User: The target is a restriction endonuclease from Pseudomonadota: MAWTEIEAYLAAMPPYEFQELVGSLLKAMGYHVAWIAPPGKGGGTDIIAYNDPLGTRPPRIKVQVKRNANSPRIDVRDMRSFMAVLGEGDVGLFVALSGFTKDADYEARQSHRRINLIDARKLLGLWTAHYAQLDDVARTRMPLKPVWFLAGDE

The starting minibinder is: SVKRSKKGEVDIVLDENGNISISVIRKAGESPEDAVAIMLKLALEFVRKQGLLSPSMLRALRELAKALLKALRKNVGKPVTFRLKPIYEFNHN

The predicted pose of the binder on its target:
Amino acid sequence: MAWTEIEAYLAAMPPYEFQELVGSLLKAMGYHVAWIAPPGKGGGTDIIAYNDPLGTRPPRIKVQVKRNANSPRIDVRDMRSFMAVLGEGDVGLFVALSGFTKDADYEARQSHRRINLIDARKLLGLWTAHYAQLDDVARTRMPLKPVWFLAGDE
Amino acid sequence: SVKRSKKGEVDIVLDENGNISISVIRKAGESPEDAVAIMLKLALEFVRKQGLLSPSMLRALRELAKALLKALRKNVGKPVTFRLKPIYEFNHN
Repeated sequence: MAWTEIEAYLAAMPPYEFQELVGSLLKAMGYHVAWIAPPGKGGGTDIIAYNDPLGTRPPRIKVQVKRNANSPRIDVRDMRSFMAVLGEGDVGLFVALSGFTKDADYEARQSHRRINLIDARKLLGLWTAHYAQLDDVARTRMPLKPVWFLAGDE
Repeated sequence: SVKRSKKGEVDIVLDENGNISISVIRKAGESPEDAVAIMLKLALEFVRKQGLLSPSMLRALRELAKALLKALRKNVGKPVTFRLKPIYEFNHN
């Protein structure tokens, strides 16, 4: 895969479509997406997801999405702002196409809260790994072509 | 979602992970070549119906047919199972 082409594709996606792409990925991974922020709104949280449809089982997953690949990498200040919106028992998921500074990454790793950082490369990896579980609408957001192989695990 | 075709001694499953499992039982008195031919016919119908027909699928089915033929020469009455797996690529076109 040509990495530059994938980054350009994602960066050209309208912001509301990118949020829907991330929500669809979470659904394909087995999470229940309870809320996706409307266009032009969202504050510090763009998606809320749970492990179950009623949202009664921890953790609550709070997702922040930064699509603009031309913006600066997520720095420590941005990371601390995201951490501030996480309640007790929340898991944070920060999706940023521009990526994260080393200091921001370190800050997240040092946190008592579970915070997962997803840059563009990791997002593509998750999308490809869960592509089969995406519904038809979700697949149209970033279509992939299957290459079929005989499995070697007989 | 899971899709399945079970016709005679050929059982084909497209599972939720996107993998295709094909199980074949060779009947007593049936040549392994005939069992493979039946499997290929049914597998092609299945993958066409699911919209999965492609050059890579045809290559994978050819490799599966070779492996199945070898296994069926040694097996009568027992299921022999092989699995096809997809690797996804970004498609510019």

Model: Structures and outcomes here are all computed, so each verdict reflects a modelled interface and no laboratory measurement.

User: The first trial is G18I+Y88K in the binder. G18 grazes target A132 and W148, while Y88 rests against target Y131, L144 and P146. What happens?

Model: The design scores far below the start, and no reliable complex is predicted. Putting charged lysine into a largely hydrophobic site is a plausible cause, though G18I may contribute.

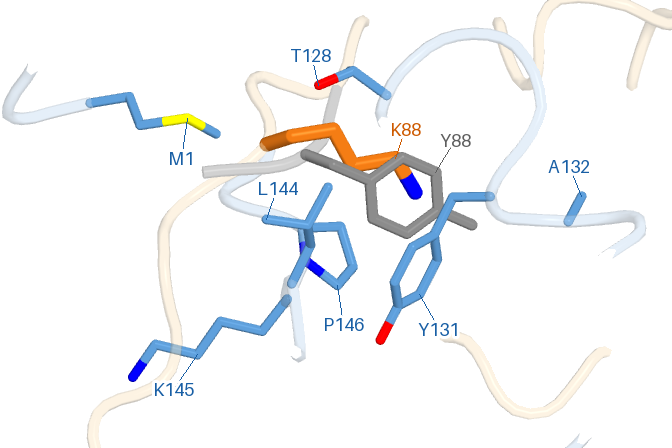
Y88K near target Y131, L144 and P146, with the old side chain gray, the new one orange and target residues blue. The close-ups each come from a single predicted structure, whose polar contacts are dashed; the discussion ignores those that don't recur across predictions.

User: What about S56L+L84I? Helix residue S56 touches target V147 and W148 and hydrogen-bonds to the W148 backbone; L84 touches target W148 and L150.

Model: Predicted binding is reduced. L56 keeps only V147, I84 keeps only W148, and the binder's helix loses contact with target F149 and L150. Leucine cannot make serine's side-chain hydrogen bond, which may explain part of the drop.

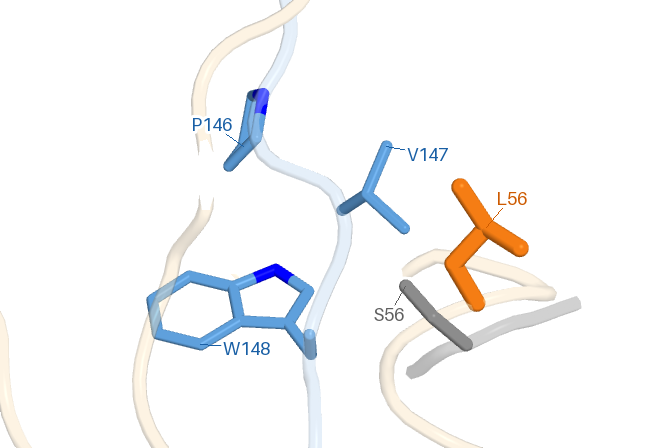
S56L beside target P146, V147 and W148.

User: And P86V+E89Y, in the binder's fourth strand? P86 lies against target W148; E89 touches target V147 and pairs with the K145 backbone.

Model: Predicted binding is essentially unchanged, so the start remains the current lead. V86 adds target P146 and Y89 keeps glutamate's contacts, while hydrogen bonds elsewhere are both gained and lost.

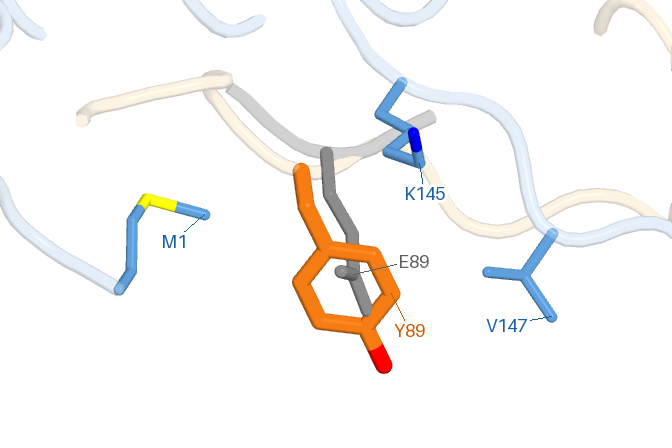
E89Y near target M1, K145 and V147.

User: Next is F90L+N91D. F90 contacts target M1, I6, Y9, M142 and L144, and N91 contacts target K145.

Model: This is a better predicted binder, and it becomes the current lead. L90 sits against target helix residues E5, I6 and Y9. D91 touches target P143, L144 and K145 and gains a backbone hydrogen bond with P143. Longer strand pairing and a negative charge near K145 could both help, but neither replacement is tested alone.

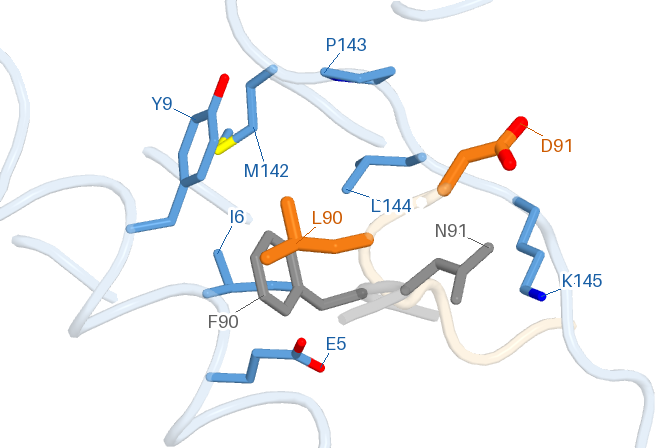
F90L+N91D among target E5, I6, Y9, P143 and K145.

User: How does L84N+K85R fare? L84 meets target W148 and L150; K85 pairs with the target's F149 backbone and touches A151.

Model: The predicted effect is strongly negative, with no dependable placement of the binder. Lysine to arginine is conservative, so polar asparagine between hydrophobic target residues is the likelier culprit.

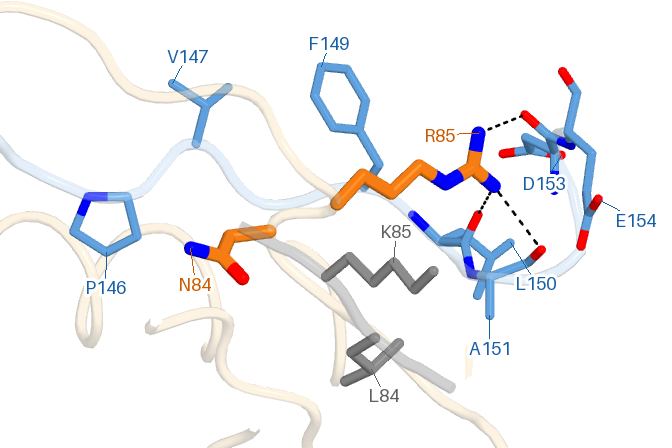
L84N+K85R near target F149, L150 and A151.

User: What of G18L+R83L? G18 skims target W148, and R83 makes a backbone hydrogen bond with target A151.

Model: It scores level with the current lead. L18 stays peripheral, and L83 keeps the bond while leaning on A151. Tolerance of a bulky residue at 18 points toward Y88K as the first trial's problem.

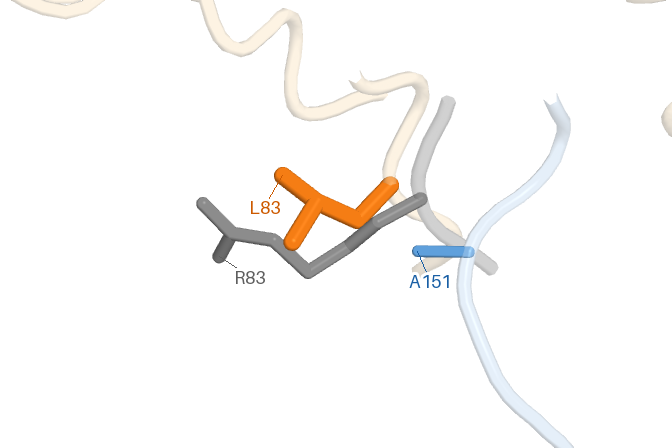
R83L beside target A151.

User: Now Y88D+D91S. In the current lead, Y88 touches target T128, L144, K145 and P146, while D91 engages target P143 through K145.

Model: This is a much poorer predicted binder. D88 retains only T128 and L144, and S91 keeps its backbone bond but loses K145. Charge again replaces the ring at 88, probably covering the target poorly, although losing the acid at 91 may also matter.

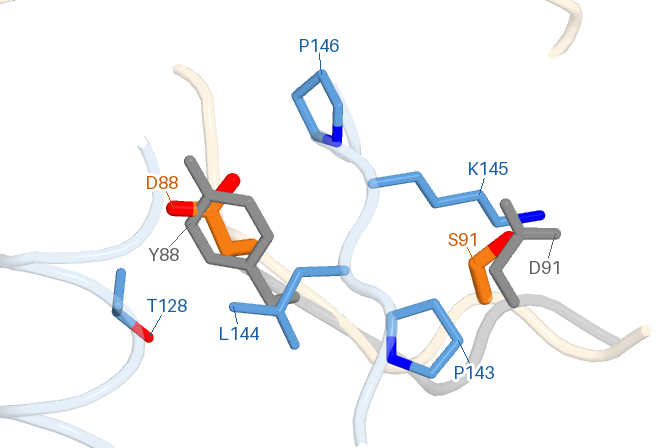
Y88D+D91S near target T128, L144, K145 and P146.

User: What does S1Y+E89D do? S1 brushes target Q133; E89 pairs with the target's K145 backbone and lies against K145 and V147.

Model: Predicted binding falls sharply. Y1 contacts target M29 and G30, while D89 keeps only the backbone bond, and binder P86 loses target P146. Aspartate seems too short to cover K145 and V147, and it also favors strands less.

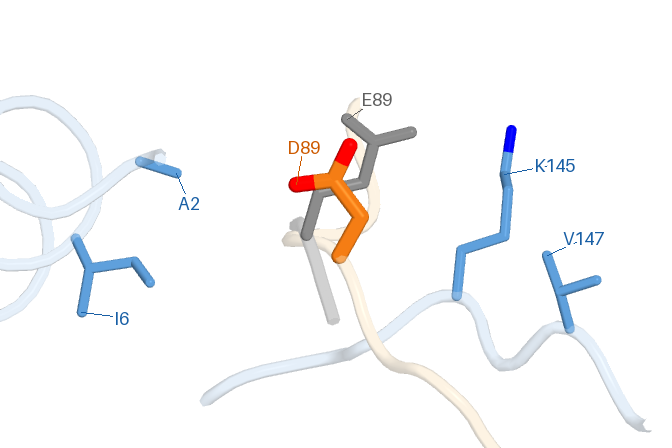
E89D near target K145 and V147.

User: And M57L+E89D, where M57 touches target W148 and E89 is as before?

Model: It scores below the current lead. L57 still meets W148, but D89 loses the same contacts, making it the common suspect. The previous, larger drop may also involve S1Y.

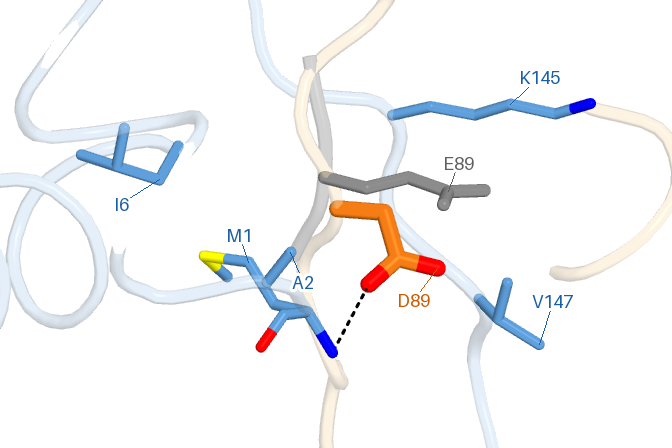
E89D with target M1, A2, I6, K145 and V147.

User: Next comes I87A+Y88W. I87 pairs with the target's V147 backbone and touches F149; Y88 lies on target T128 and L144 through P146.

Model: Predicted binding is improved, and both replacements enter the current lead. A87 preserves isoleucine's contacts, W88 adds target Y131, and binder L90 now reaches target L144. The larger ring plausibly fills the space between the target's helix and strand, though I87A may share the credit.

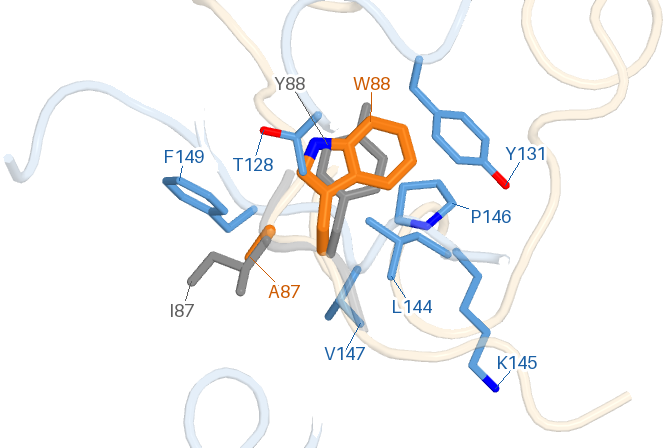
I87A+Y88W near target T128, Y131, P146 and F149.

User: What about E63D+F82M? Both original residues contact target L150.

Model: The predicted effect is neutral. Both new side chains only graze L150, suggesting that close contact from these positions is dispensable.

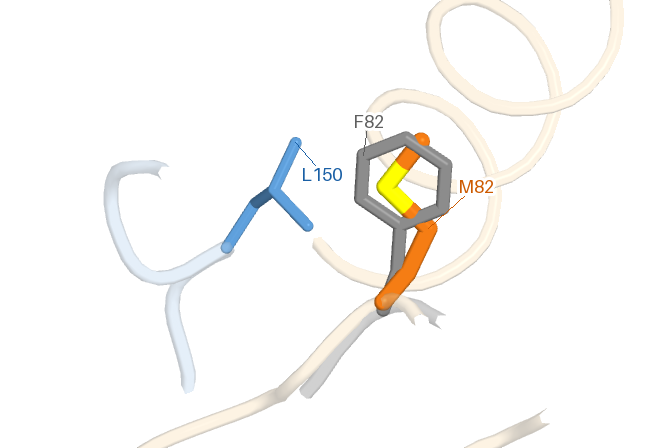
F82M beside target L150.

User: And K85L+E89G? K85 touches target F149 and A151, E89 touches target K145 and V147, and both make backbone bonds.

Model: The design is a poorer predicted binder. L85 keeps lysine's contacts, but G89 retains only its backbone bond, and binder W88 and L90 lose target P146 and L144, respectively. Glycine probably uncovers V147 and loosens the strand.

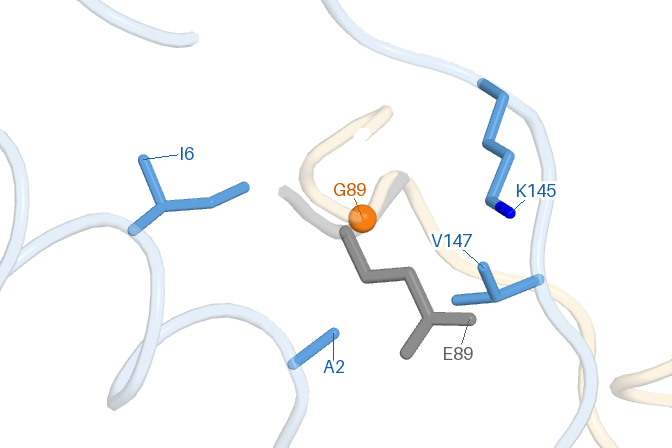
E89G near target K145 and V147.

User: How about I20V+L64I? I20 meets target W148, and L64 meets target L150.

Model: Predicted binding holds steady. Both contacts survive, although binder A60 loses target W148 and F149. Similar hydrophobic side chains appear to suffice here.

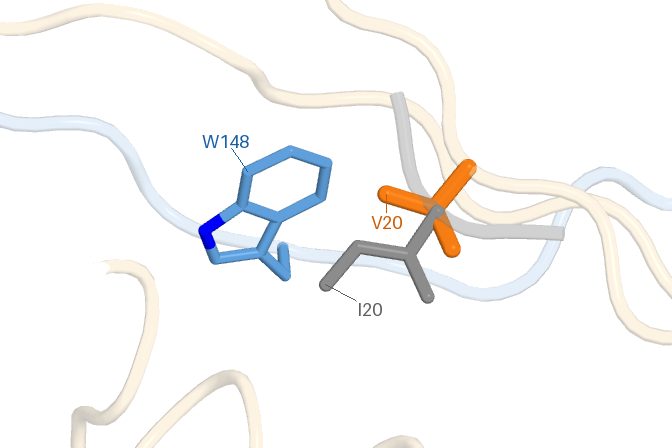
I20V beside target W148.

User: What does P86V+E89Y do on the current lead? P86 touches target W148; E89 touches target K145 and V147.

Model: The predicted effect is positive, and this becomes the current lead. V86 adds target P146, Y89 covers target A2 and V147 while keeping its backbone bond, and binder S56 gains a hydrogen bond to the P146 backbone. Valine and tyrosine both suit strands. The same pair is neutral on the starting design, so its benefit apparently depends on the neighboring replacements.

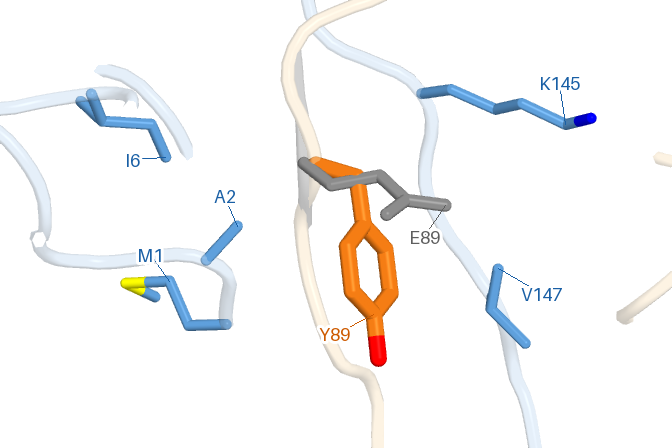
E89Y near target A2, K145 and V147.

User: Now Q50I+V86H. Q50 lightly contacts target A132 and Q133, and V86 rests on target P146 and W148.

Model: It scores about the same. I50 has no lasting contact, and H86 keeps both partners, although binder S56 loses its bond to target P146. Position 86 seems to accept different shapes.

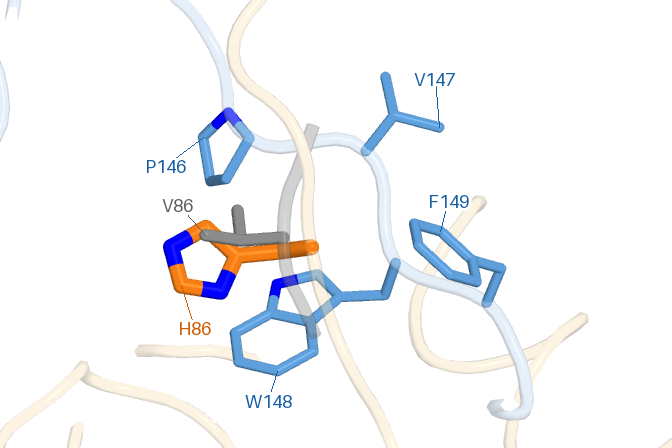
V86H near target P146 and W148.

User: And L84V+K85I? L84 touches target W148 and L150; K85 touches target F149 and A151.

Model: Predicted binding is unchanged. V84 keeps only W148, and I85 preserves lysine's contacts. Since losing L150 here is tolerated, suspicion for the second trial shifts toward S56L. Likewise, tolerance of isoleucine at 85 suggests E89G drives the K85L+E89G loss.

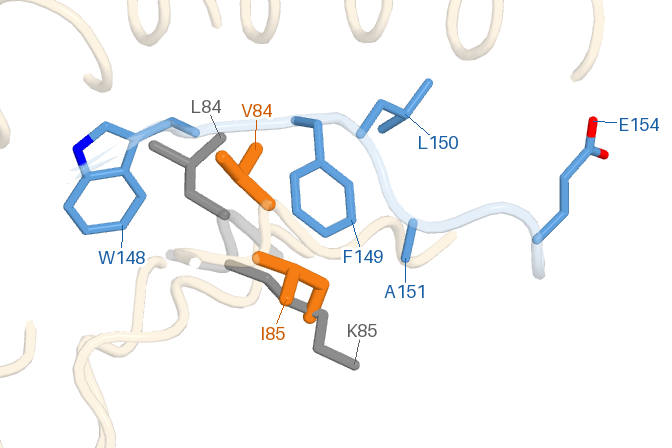
L84V+K85I near target W148, F149, L150 and A151.

User: What about L52Y+E63P? L52 lies against target W148, while E63 just brushes target L150.

Model: There is no clear predicted effect. Y52 still meets W148 and P63 stays marginal. Proline usually disrupts helices, and the contacts do not explain its tolerance here.

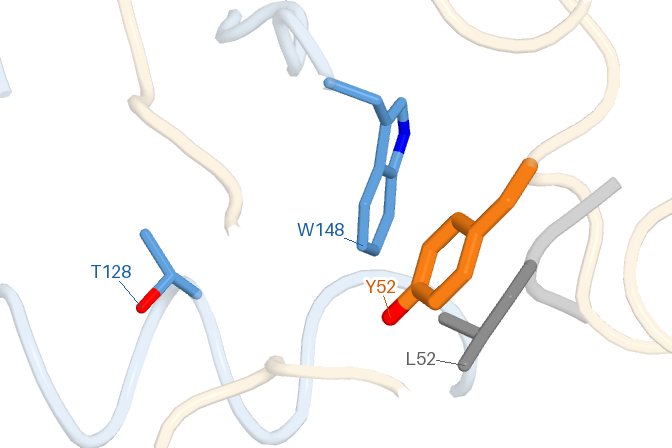
L52Y near target T128 and W148.

User: And G51H+R83E? G51 grazes target A132, and R83 pairs with the target's A151 backbone.

Model: The design scores on a par with the current lead. H51 settles against A132, and E83 keeps the backbone bond despite the reversed charge, suggesting that the main chain is what counts at 83.

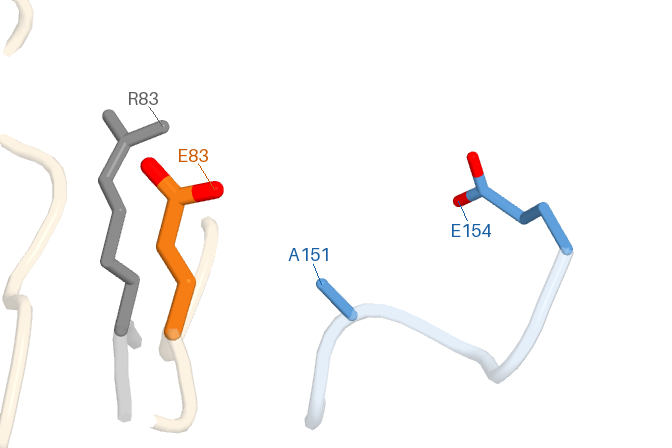
R83E near target A151 and E154.

User: Which design is best overall, and what does this target want?

Model: The best carries P86V+I87A+Y88W+E89Y+F90L+N91D and is a far better predicted binder than the start, with a confidently modelled interface. Its sequence is: SVKRSKKGEVDIVLDENGNISISVIRKAGESPEDAVAIMLKLALEFVRKQGLLSPSMLRALRELAKALLKALRKNVGKPVTFRLKVAWYLDHN

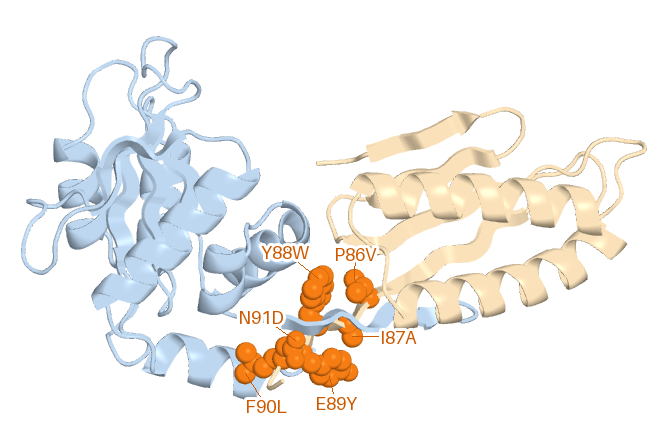
The final complex, with the target pale blue, the binder pale orange and side chains differing from the start as orange spheres.

The predictions favor a binder strand running alongside target P143 through A151, with backbone hydrogen bonds from binder positions 83, 85, 87, 89 and 91. Side chains at 83, 85 and 86 can vary considerably, and alanine suffices at 87.

They favor a large aromatic at binder 88 against target T128, Y131, L144 and P146, and a side chain at 89 long enough to cover target V147. Leucine at 90, facing target I6 and Y9, is favored together with aspartate at 91 near target K145. Target W148 and L150 are best met by hydrophobic binder residues, including 20, 57, 64 and 84, with serine at 56 bonding to the target's backbone.

The replacements to avoid, judging from paired changes, are charged residues at 88, aspartate or glycine at 89, asparagine at 84 and probably leucine at 56.